# Design review: a minibinder against a Bacillales SMI1/KNR4 family protein

The binder covered a surface where one face of a target helix lay beside aromatic and aliphatic side chains, with acidic residues at the edges. The target was an SMI1/KNR4 family protein from Bacillales, and the binder was a helical minibinder of 71 residues. All structures and outcomes here were computed, not measured in an assay.

Target sequence: MEHLNAAGPQELLRLLESEYLAAGFPVGRTGEADDPRYRPLVVPFDGIGEEERLLRLELCFLPHMEEAEAAGIAMLQSFATIAEGVPPGRFGDLLRLAARLNTILPLGAFGLFEDTGVVYYKHNALLLLDNGSAANVKAIDAQNGLILHLHQLYMEAFIGVAEGRLSAGEALDCLFPAD

Starting binder sequence: SPEDLSFMALRREAAKLFRLVGELGKLSSSPEIKKARKEAEKFLKNGEFFSNPRKLFELIEIFEKLVEEYR

Predicted complex (target, then binder):
């Protein structure tokens, strides 16, 4: 059985969007783009962590993957901005925190764009399009749930370091207390 | 059915339990409440609700009743 029941990247995002809207998540596509395939699906989630932060998880299939997609492979990027405009004096602690936490993450990574002072989370998932739409949508939803859980655990530590309230060592001590 | 929820929906329900556990801690520091909160926090922190959604909803119901009792 060929591609008659296989969903391409944009159909997968459309199906996920429909499912999340039906579940009451106010998701949507953002920005203007010449090619709508590269307009991210934005999934906002409030209540993250003790400070009940808002996280906007952005889902976008990577551009310029035409030959891979023709072969049935698509790359889905999940991206979240945790802090912006961070002063350079905080970069060393942020990089140390990220390096230590990334050693234990089951997926994705926290990072820093030094040119803009942006603290982020990024994960790229390889999807086999021939698995079909139901399986691929379930896989995307499962990783979304896990990604949000990772932010429940670690997002506040990054914000505390970015804002200068914590050193990397203090953040790590809060996350992994000795006792 | 709890087992039919998407992972995002389960995570949304888990956020509800996080809030209830925190609220109960502000209302009571009795040893029984501290123990119940610690067990729920471990369940939440370990992500156990992904594989055991029925227990998630049982804990939500329990903590809703406790918060109402101690309010």
């Amino acid at each position: 059985m060929e591609h008659l029941n296989a969903a391409g990247p944009q159909e997968l995002l459309r199906l996920l969007e429909s499912e999340y809207l039906a579940a009451g998540f106010p998701v949507g596509r953002t920005g203007e783009a010449d090619d709508p395939r590269y307009r991210p699906l934005v999934v906002p989630f409030d209540g993250i962590g003790e400070e009940e932060r808002l996280l906007r998880l952005e889902l976008c299939f990577l551009p310029h993957m035409e030959e891979a997609e023709a072969a049935g492979i698509a790359m889905l990027q999940s991206f979240a901005t945790i802090a912006e405009g961070v002063p350079p004096g905080r970069f060393g602690d942020l990089l140390r925190l990220a390096a230590r936490l990334n050693t234990i993450l089951p997926l994705g990574a926290f990072g820093l764009f030094e040119d803009t002072g942006v603290v982020y989370y990024k994960h790229n998932a390889l999807l086999l399009l021939d698995n079909g739409s139901a399986a691929n949508v379930k896989a995307i939803d499962a990783q979304n749930g896990l990604i949000l859980h990772l932010h429940q655990l670690y997002m506040e530590a990054f914000i505390g370091v970015a804002e200068g309230r914590l050193s990397a060592g203090e953040a790590l001590d809060c996350l992994f207390p000795a006792d | 059915s709890p087992e039919d929820l998407s992972f995002m929906a389960l995570r949304r329900e888990a956020a509800k339990l996080f809030r209830l556990v925190g609220e109960l801690g502000k209302l009571s520091s009795s040893p029984e409440i501290k123990k119940a909160r610690k067990e729920a926090e471990k369940f939440l922190k370990n992500g156990e609700f992904f594989s055991n959604p029925r227990k998630l909803f049982e804990l939500i119901e329990i903590f809703e009743k406790l918060v109402e009792e101690y309010r």

Each step mutated the best design so far and was compared with it.

## 1. M8F and F49L

M8, on the binder's first helix, lay among target Y20, F25, F45, N144 and L148, while binder loop residue F49 touched target H149. Per the prediction, the pair appeared to compromise binding severely. The variant could not be placed reliably. A rigid ring may have crowded position 8, but F49L could also have been responsible.

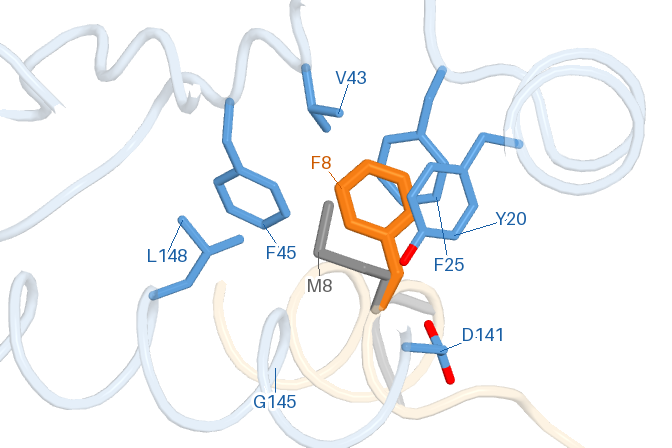
M8F laid onto the earlier design's pose near target Y20, F25, F45 and L148, with the old side chain gray, the new one orange and target residues blue. The close-ups each come from a single predicted structure, whose polar contacts are dashed; some don't hold up in repeat predictions, and the text doesn't count them.

## 2. F18N and F50L

Binder F18, on the first helix, rested against target Q152, and loop residue F50 covered target G145 and H149. In summary, the pair was a predicted setback. No dependable bound structure emerged, and the loss of either aromatic ring could have mattered.

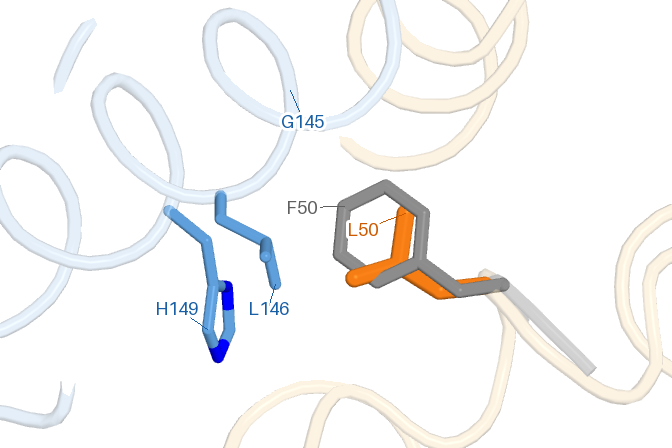
F50L beside target G145, L146 and H149.

## 3. M8L and A9M

Binder M8 occupied the hydrophobic patch around target F25 and L148, while its neighbor A9 only grazed F25. This variant was expected to bind more weakly than the best design so far. Its placement was uncertain, so the contacts could not distinguish a poorly fitting leucine from excess bulk at position 9.

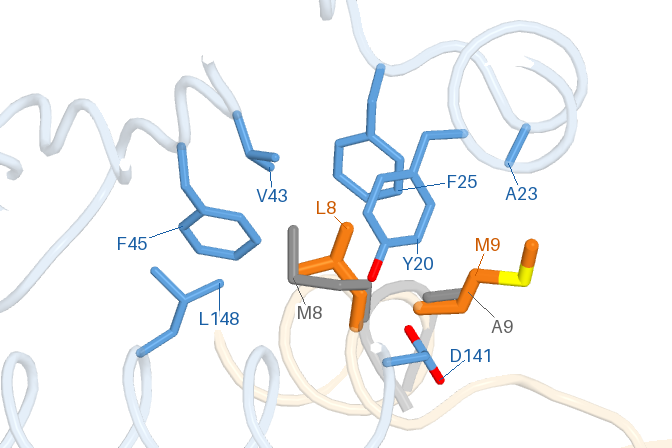
M8L and A9M near target Y20, A23, F25, F45 and L148.

## 4. F50R

Binder F50, which lay over target G145 and H149, was mutated alone. The result was a much worse binder in the model, with no trustworthy bound arrangement. Glycine leaves a helix backbone exposed, and a flat ring probably covered that spot better than a flexible, charged arginine could.

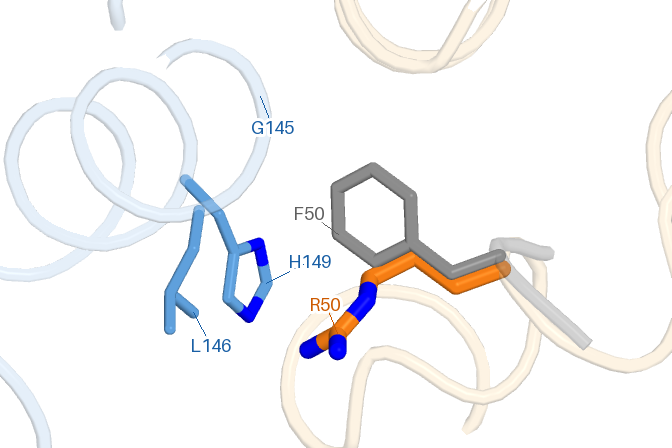
F50R beside target G145, L146 and H149.

## 5. F18M and R19T

On the binder's first helix, F18 touched target Q152 and R19 just reached target E52. According to the model, the mutations appeared to weaken binding. The new contacts could not be established. Losing the ring, losing a positive charge near an acidic loop, or putting threonine in a helix were all plausible costs.

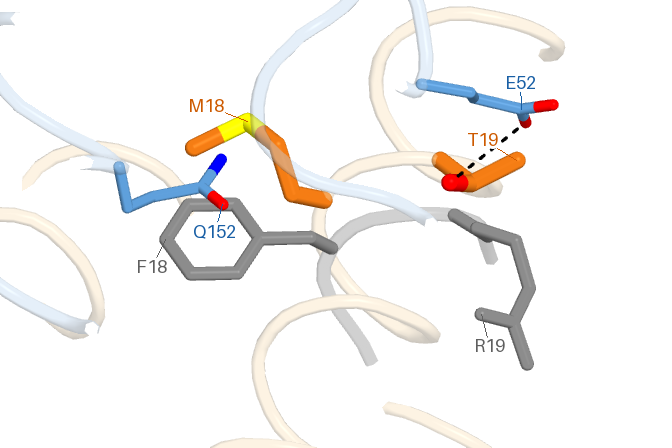
F18M and R19T near target E52 and Q152.

## 6. M8V and R11F

Binder M8 sat in the hydrophobic patch. One turn along, R11 lay against target L148, H149 and Q152 and hydrogen-bonded to Q152. The computed verdict was a large improvement, and both mutations were carried forward.

V8 kept the methionine's contacts except for target F45. F11 gave up the hydrogen bond but retained the arginine's packing partners and added target F45 and I48. A ring probably suited this largely nonpolar site better than a charge, although this step alone did not separate the mutations.

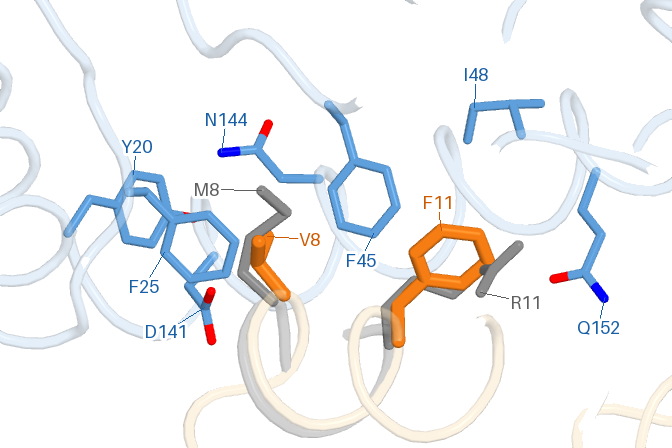
M8V and R11F among target Y20, F25, F45, I48 and Q152.

## 7. S6D and F7M

Binder S6, in the loop before the first helix, skimmed target E19, Y20 and D141. F7 packed against target D141 and A142, with a backbone hydrogen bond to D141. The variant was predicted to bind far more weakly than the best design so far.

M7 kept the same partners, while D6 brought a negative charge close to target E19 and D141. Repulsion, loss of the ring, or both may have been the cause.

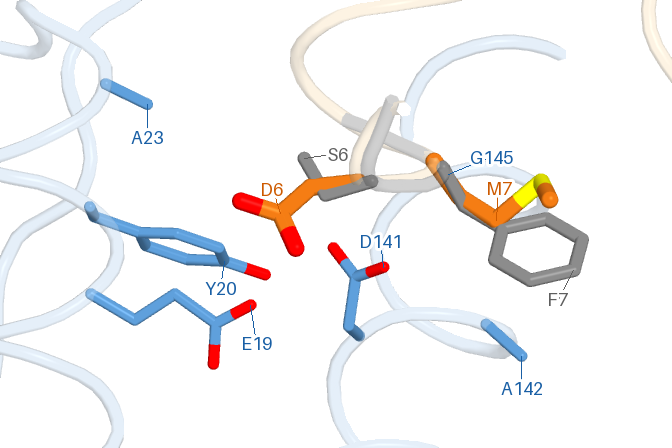
S6D and F7M near target E19, Y20, D141 and A142.

## 8. R12L and R19Q

Binder R12 lay across target F25 and F45 and hydrogen-bonded to the backbone of A23, while binder R19 touched target E52. As modelled, the pair appeared to compromise binding heavily.

L12 and Q19 kept those packing contacts, but the hydrogen bond disappeared. Target F45 also lost contact with binder F11 and A15 and met V8 instead. Leucine's lack of a polar tip was one plausible cause, though R19Q also removed a charge.

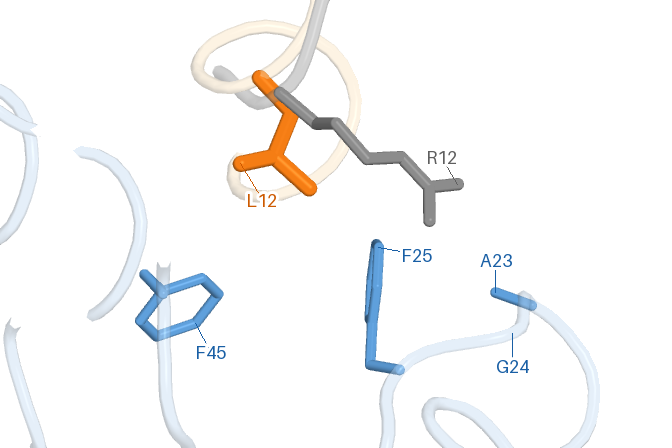
R12L beside target A23, G24, F25 and F45.

## 9. F7I

Binder F7 rested on target D141 and A142. F7I gave a much worse predicted binder. Isoleucine retained both partners and the backbone hydrogen bond, so the contacts did not explain the drop. Because this mutation stood alone, it suggested that side-chain shape mattered here beyond hydrophobicity.

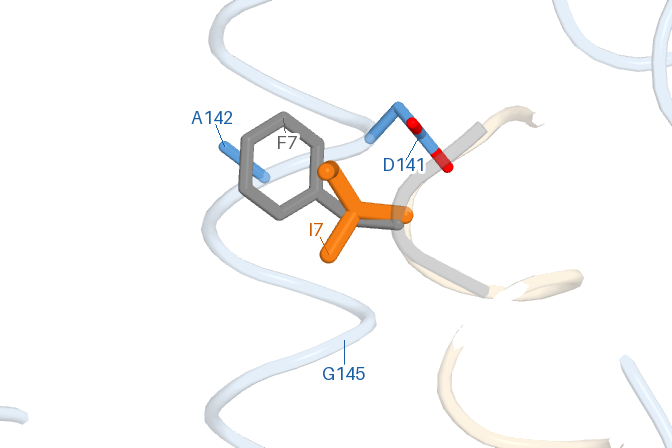
F7I beside target D141, A142 and G145.

## 10. F7L and F18K

Binder F7 covered target D141 and A142, whereas F18 by now only brushed target Q152. Overall, the prediction was a large setback.

L7 kept the backbone hydrogen bond but no longer packed against D141. K18 settled against Q152, and binder S6 gained a hydrogen bond to D141. The result fitted a preference for a ring at position 7, without excluding a cost from the lysine.

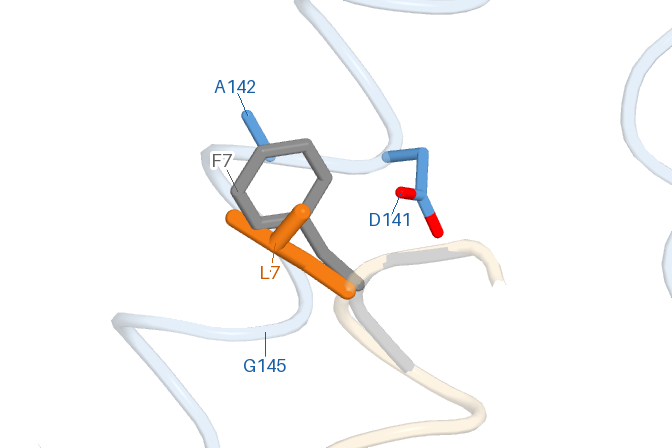
F7L beside target D141, A142 and G145.

## 11. G22R

G22, farther along the binder's first helix, had no consistent contact with the target. The G22R variant was expected to bind more strongly than the best design so far, and it was carried forward.

R22 lay against target E50 and formed a salt bridge with E52. Its length and positive charge probably extended the interface to this acidic loop, and replacing glycine may also have steadied the helix.

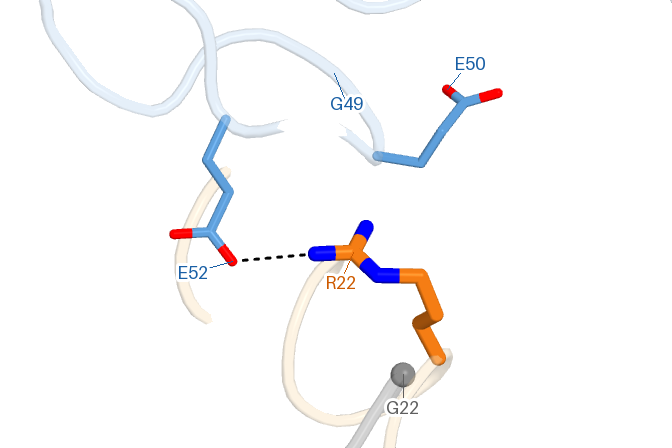
G22R near target G49, E50 and E52.

## 12. A9K and R22E

Binder A9 lightly touched target F25, and R22 engaged target E50 and E52. The pair made a far worse binder by computation.

K9 reached target A23 and F25. E22 lost the salt bridge and placed a negative charge beside E50, while contacts shifted elsewhere along the interface. The charge reversal was a likely contributor, although A9K was not tested separately.

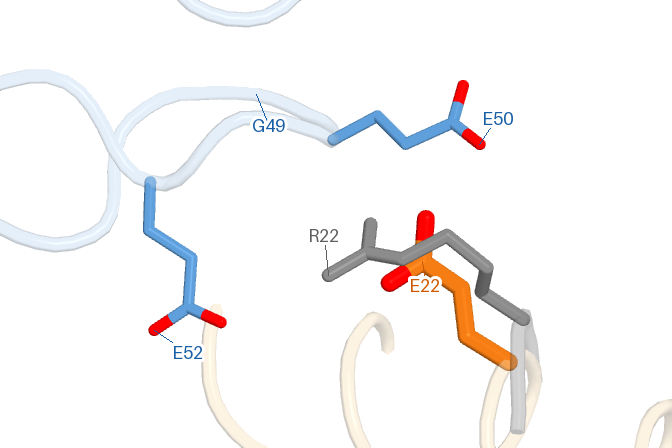
R22E near target G49, E50 and E52.

## 13. R12M and L44N

Binder R12 linked the backbone of target A23 with F25 and F45. L44, on the binder's second helix, made a backbone hydrogen bond to target H149. Per the model, the mutations appeared to weaken binding sharply.

M12 held only F25, N44 scarcely reached H149, and binder F11 and A15 again lost target F45. That recurrence suggested R12 helped seat the first helix, though both of its replacements came with another mutation.

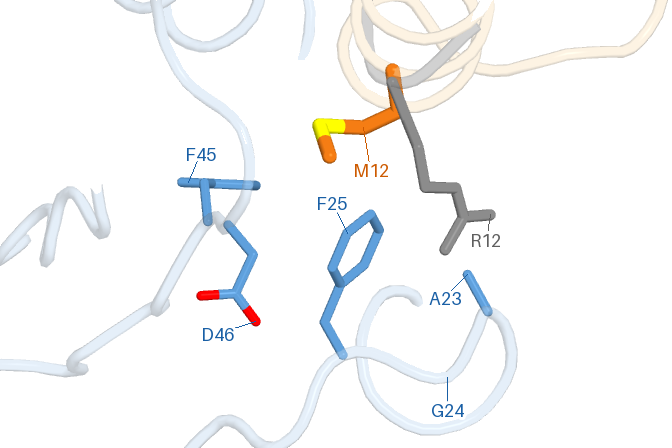
R12M beside target A23, F25 and F45.

## 14. S6K and R22I

Binder S6 made glancing contact with target E19, Y20 and D141, while R22 touched target E50 and paired with E52. In sum, this was a major predicted setback.

K6 formed a salt bridge with E19. I22 still touched E50 but could not pair with E52, and binder L44 lost its hydrogen bond to target H149. The new salt bridge may have been a poor substitute, or lysine may itself have fitted badly.

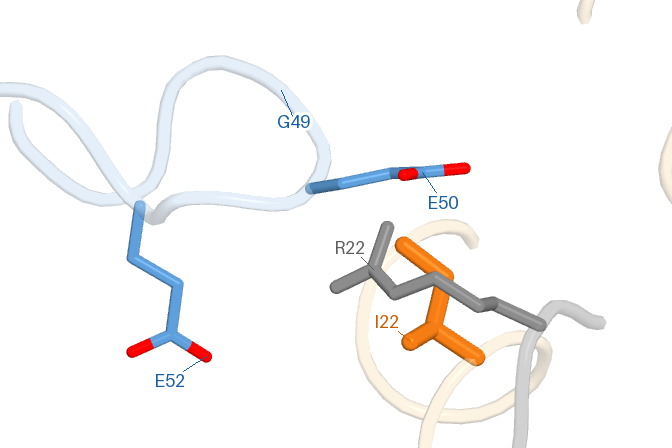
R22I near target G49, E50 and E52.

## 15. V8M

This step restored methionine in place of binder V8, which touched target Y20, F25, N144 and L148. Binding was expected to be on par with the best design so far, so valine stayed.

M8 met the same residues and kept the backbone hydrogen bond to target D141. With the two side chains apparently interchangeable here, R11F was the likely source of the gain in step 6.

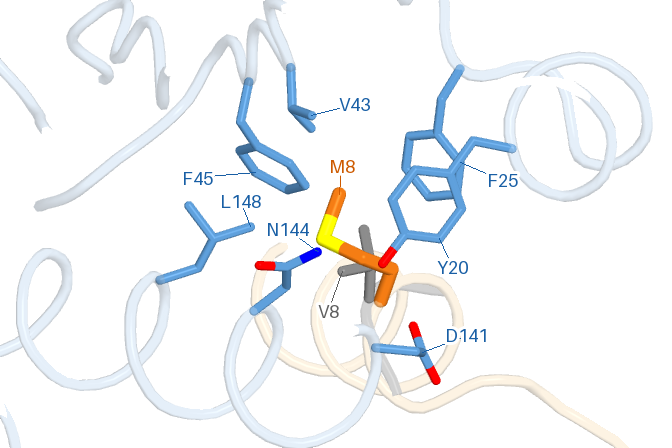
V8M among target Y20, F25, N144 and L148.

## 16. S6G and F49Y

Binder S6 sat at the fringe of target E19, Y20 and D141, and F49 leaned on target H149. Together the mutations gave a better predicted binder, and both were carried forward.

Y49 kept the ring contact and added a hydrogen bond to H149, while G6 only grazed D141. The backbone hydrogen bond to H149 passed from binder L44 to K45. The added hydroxyl, a smaller and more flexible residue at position 6, or both could have helped.

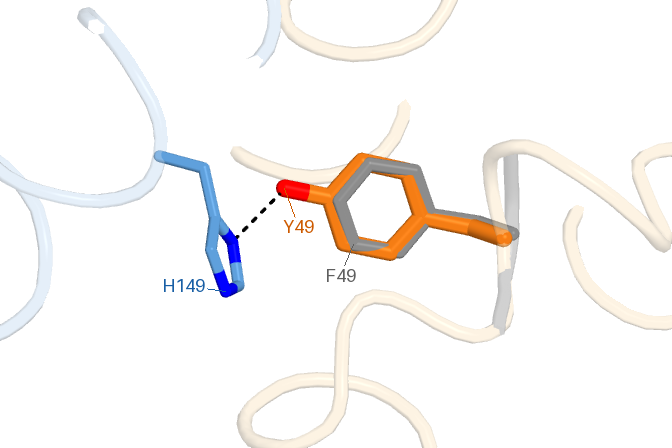
F49Y beside target H149.

## 17. F7H

Binder F7 now touched target L146 as well as D141 and A142. In the prediction, F7H appeared to be neutral, and phenylalanine was retained.

H7 lost L146 but kept the other contacts, including the backbone hydrogen bond. Set beside the methionine, isoleucine and leucine variants, this suggested that a flat ring mattered more than strong hydrophobicity.

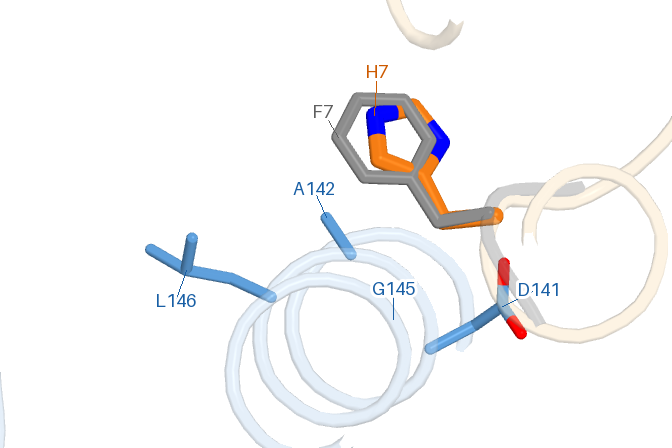
F7H beside target D141, A142, G145 and L146.

## 18. G6I and F50D

Binder G6 hardly touched target D141, while F50 covered target G145, L146 and H149. The computed outcome was a large setback, and the binder's position could not be assigned reliably. Aspartate probably suited that shallow surface poorly, in line with F50R, but added bulk at position 6 may also have contributed.

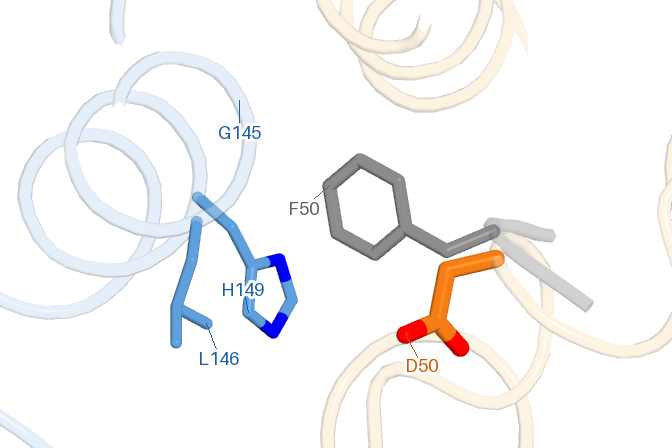
F50D beside target G145, L146 and H149.

## The best design

The design from step 16 was the best overall and was predicted to bind far better than the start, with a confidently modelled interface. It carried S6G, M8V, R11F, G22R and F49Y.

Final binder sequence: SPEDLGFVALFREAAKLFRLVRELGKLSSSPEIKKARKEAEKFLKNGEYFSNPRKLFELIEIFEKLVEEYR

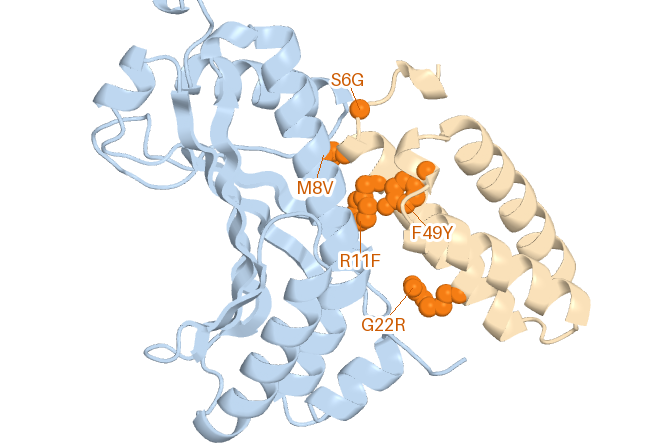
The whole final complex, with the target pale blue, the binder pale orange and side chains that differ from the start as orange spheres.

## What this target wants from a binder

Along the binder's first helix, the predictions favored a flat ring at position 7 against target D141 and A142, valine or methionine at 8 in the patch around Y20, F25 and L148, and phenylalanine at 11 reaching F45 and I48. They favored arginine at 22 for the target's acidic E50 and E52 and, on evidence from paired mutations, arginine at 12 for the backbone of A23.

In the binder's loops, they favored phenylalanine at 50 over target G145, and tyrosine at 49 against H149 in combination with glycine at 6.

The clearest things to avoid were isoleucine at 7 and arginine at 50, each tested alone. Paired mutations also argued, less firmly, against other aliphatic residues at 7, phenylalanine or leucine at 8, nonpolar replacements at 12 or 22, removal of the ring at 18, and acidic residues at 6 or 22, where the target was already negatively charged.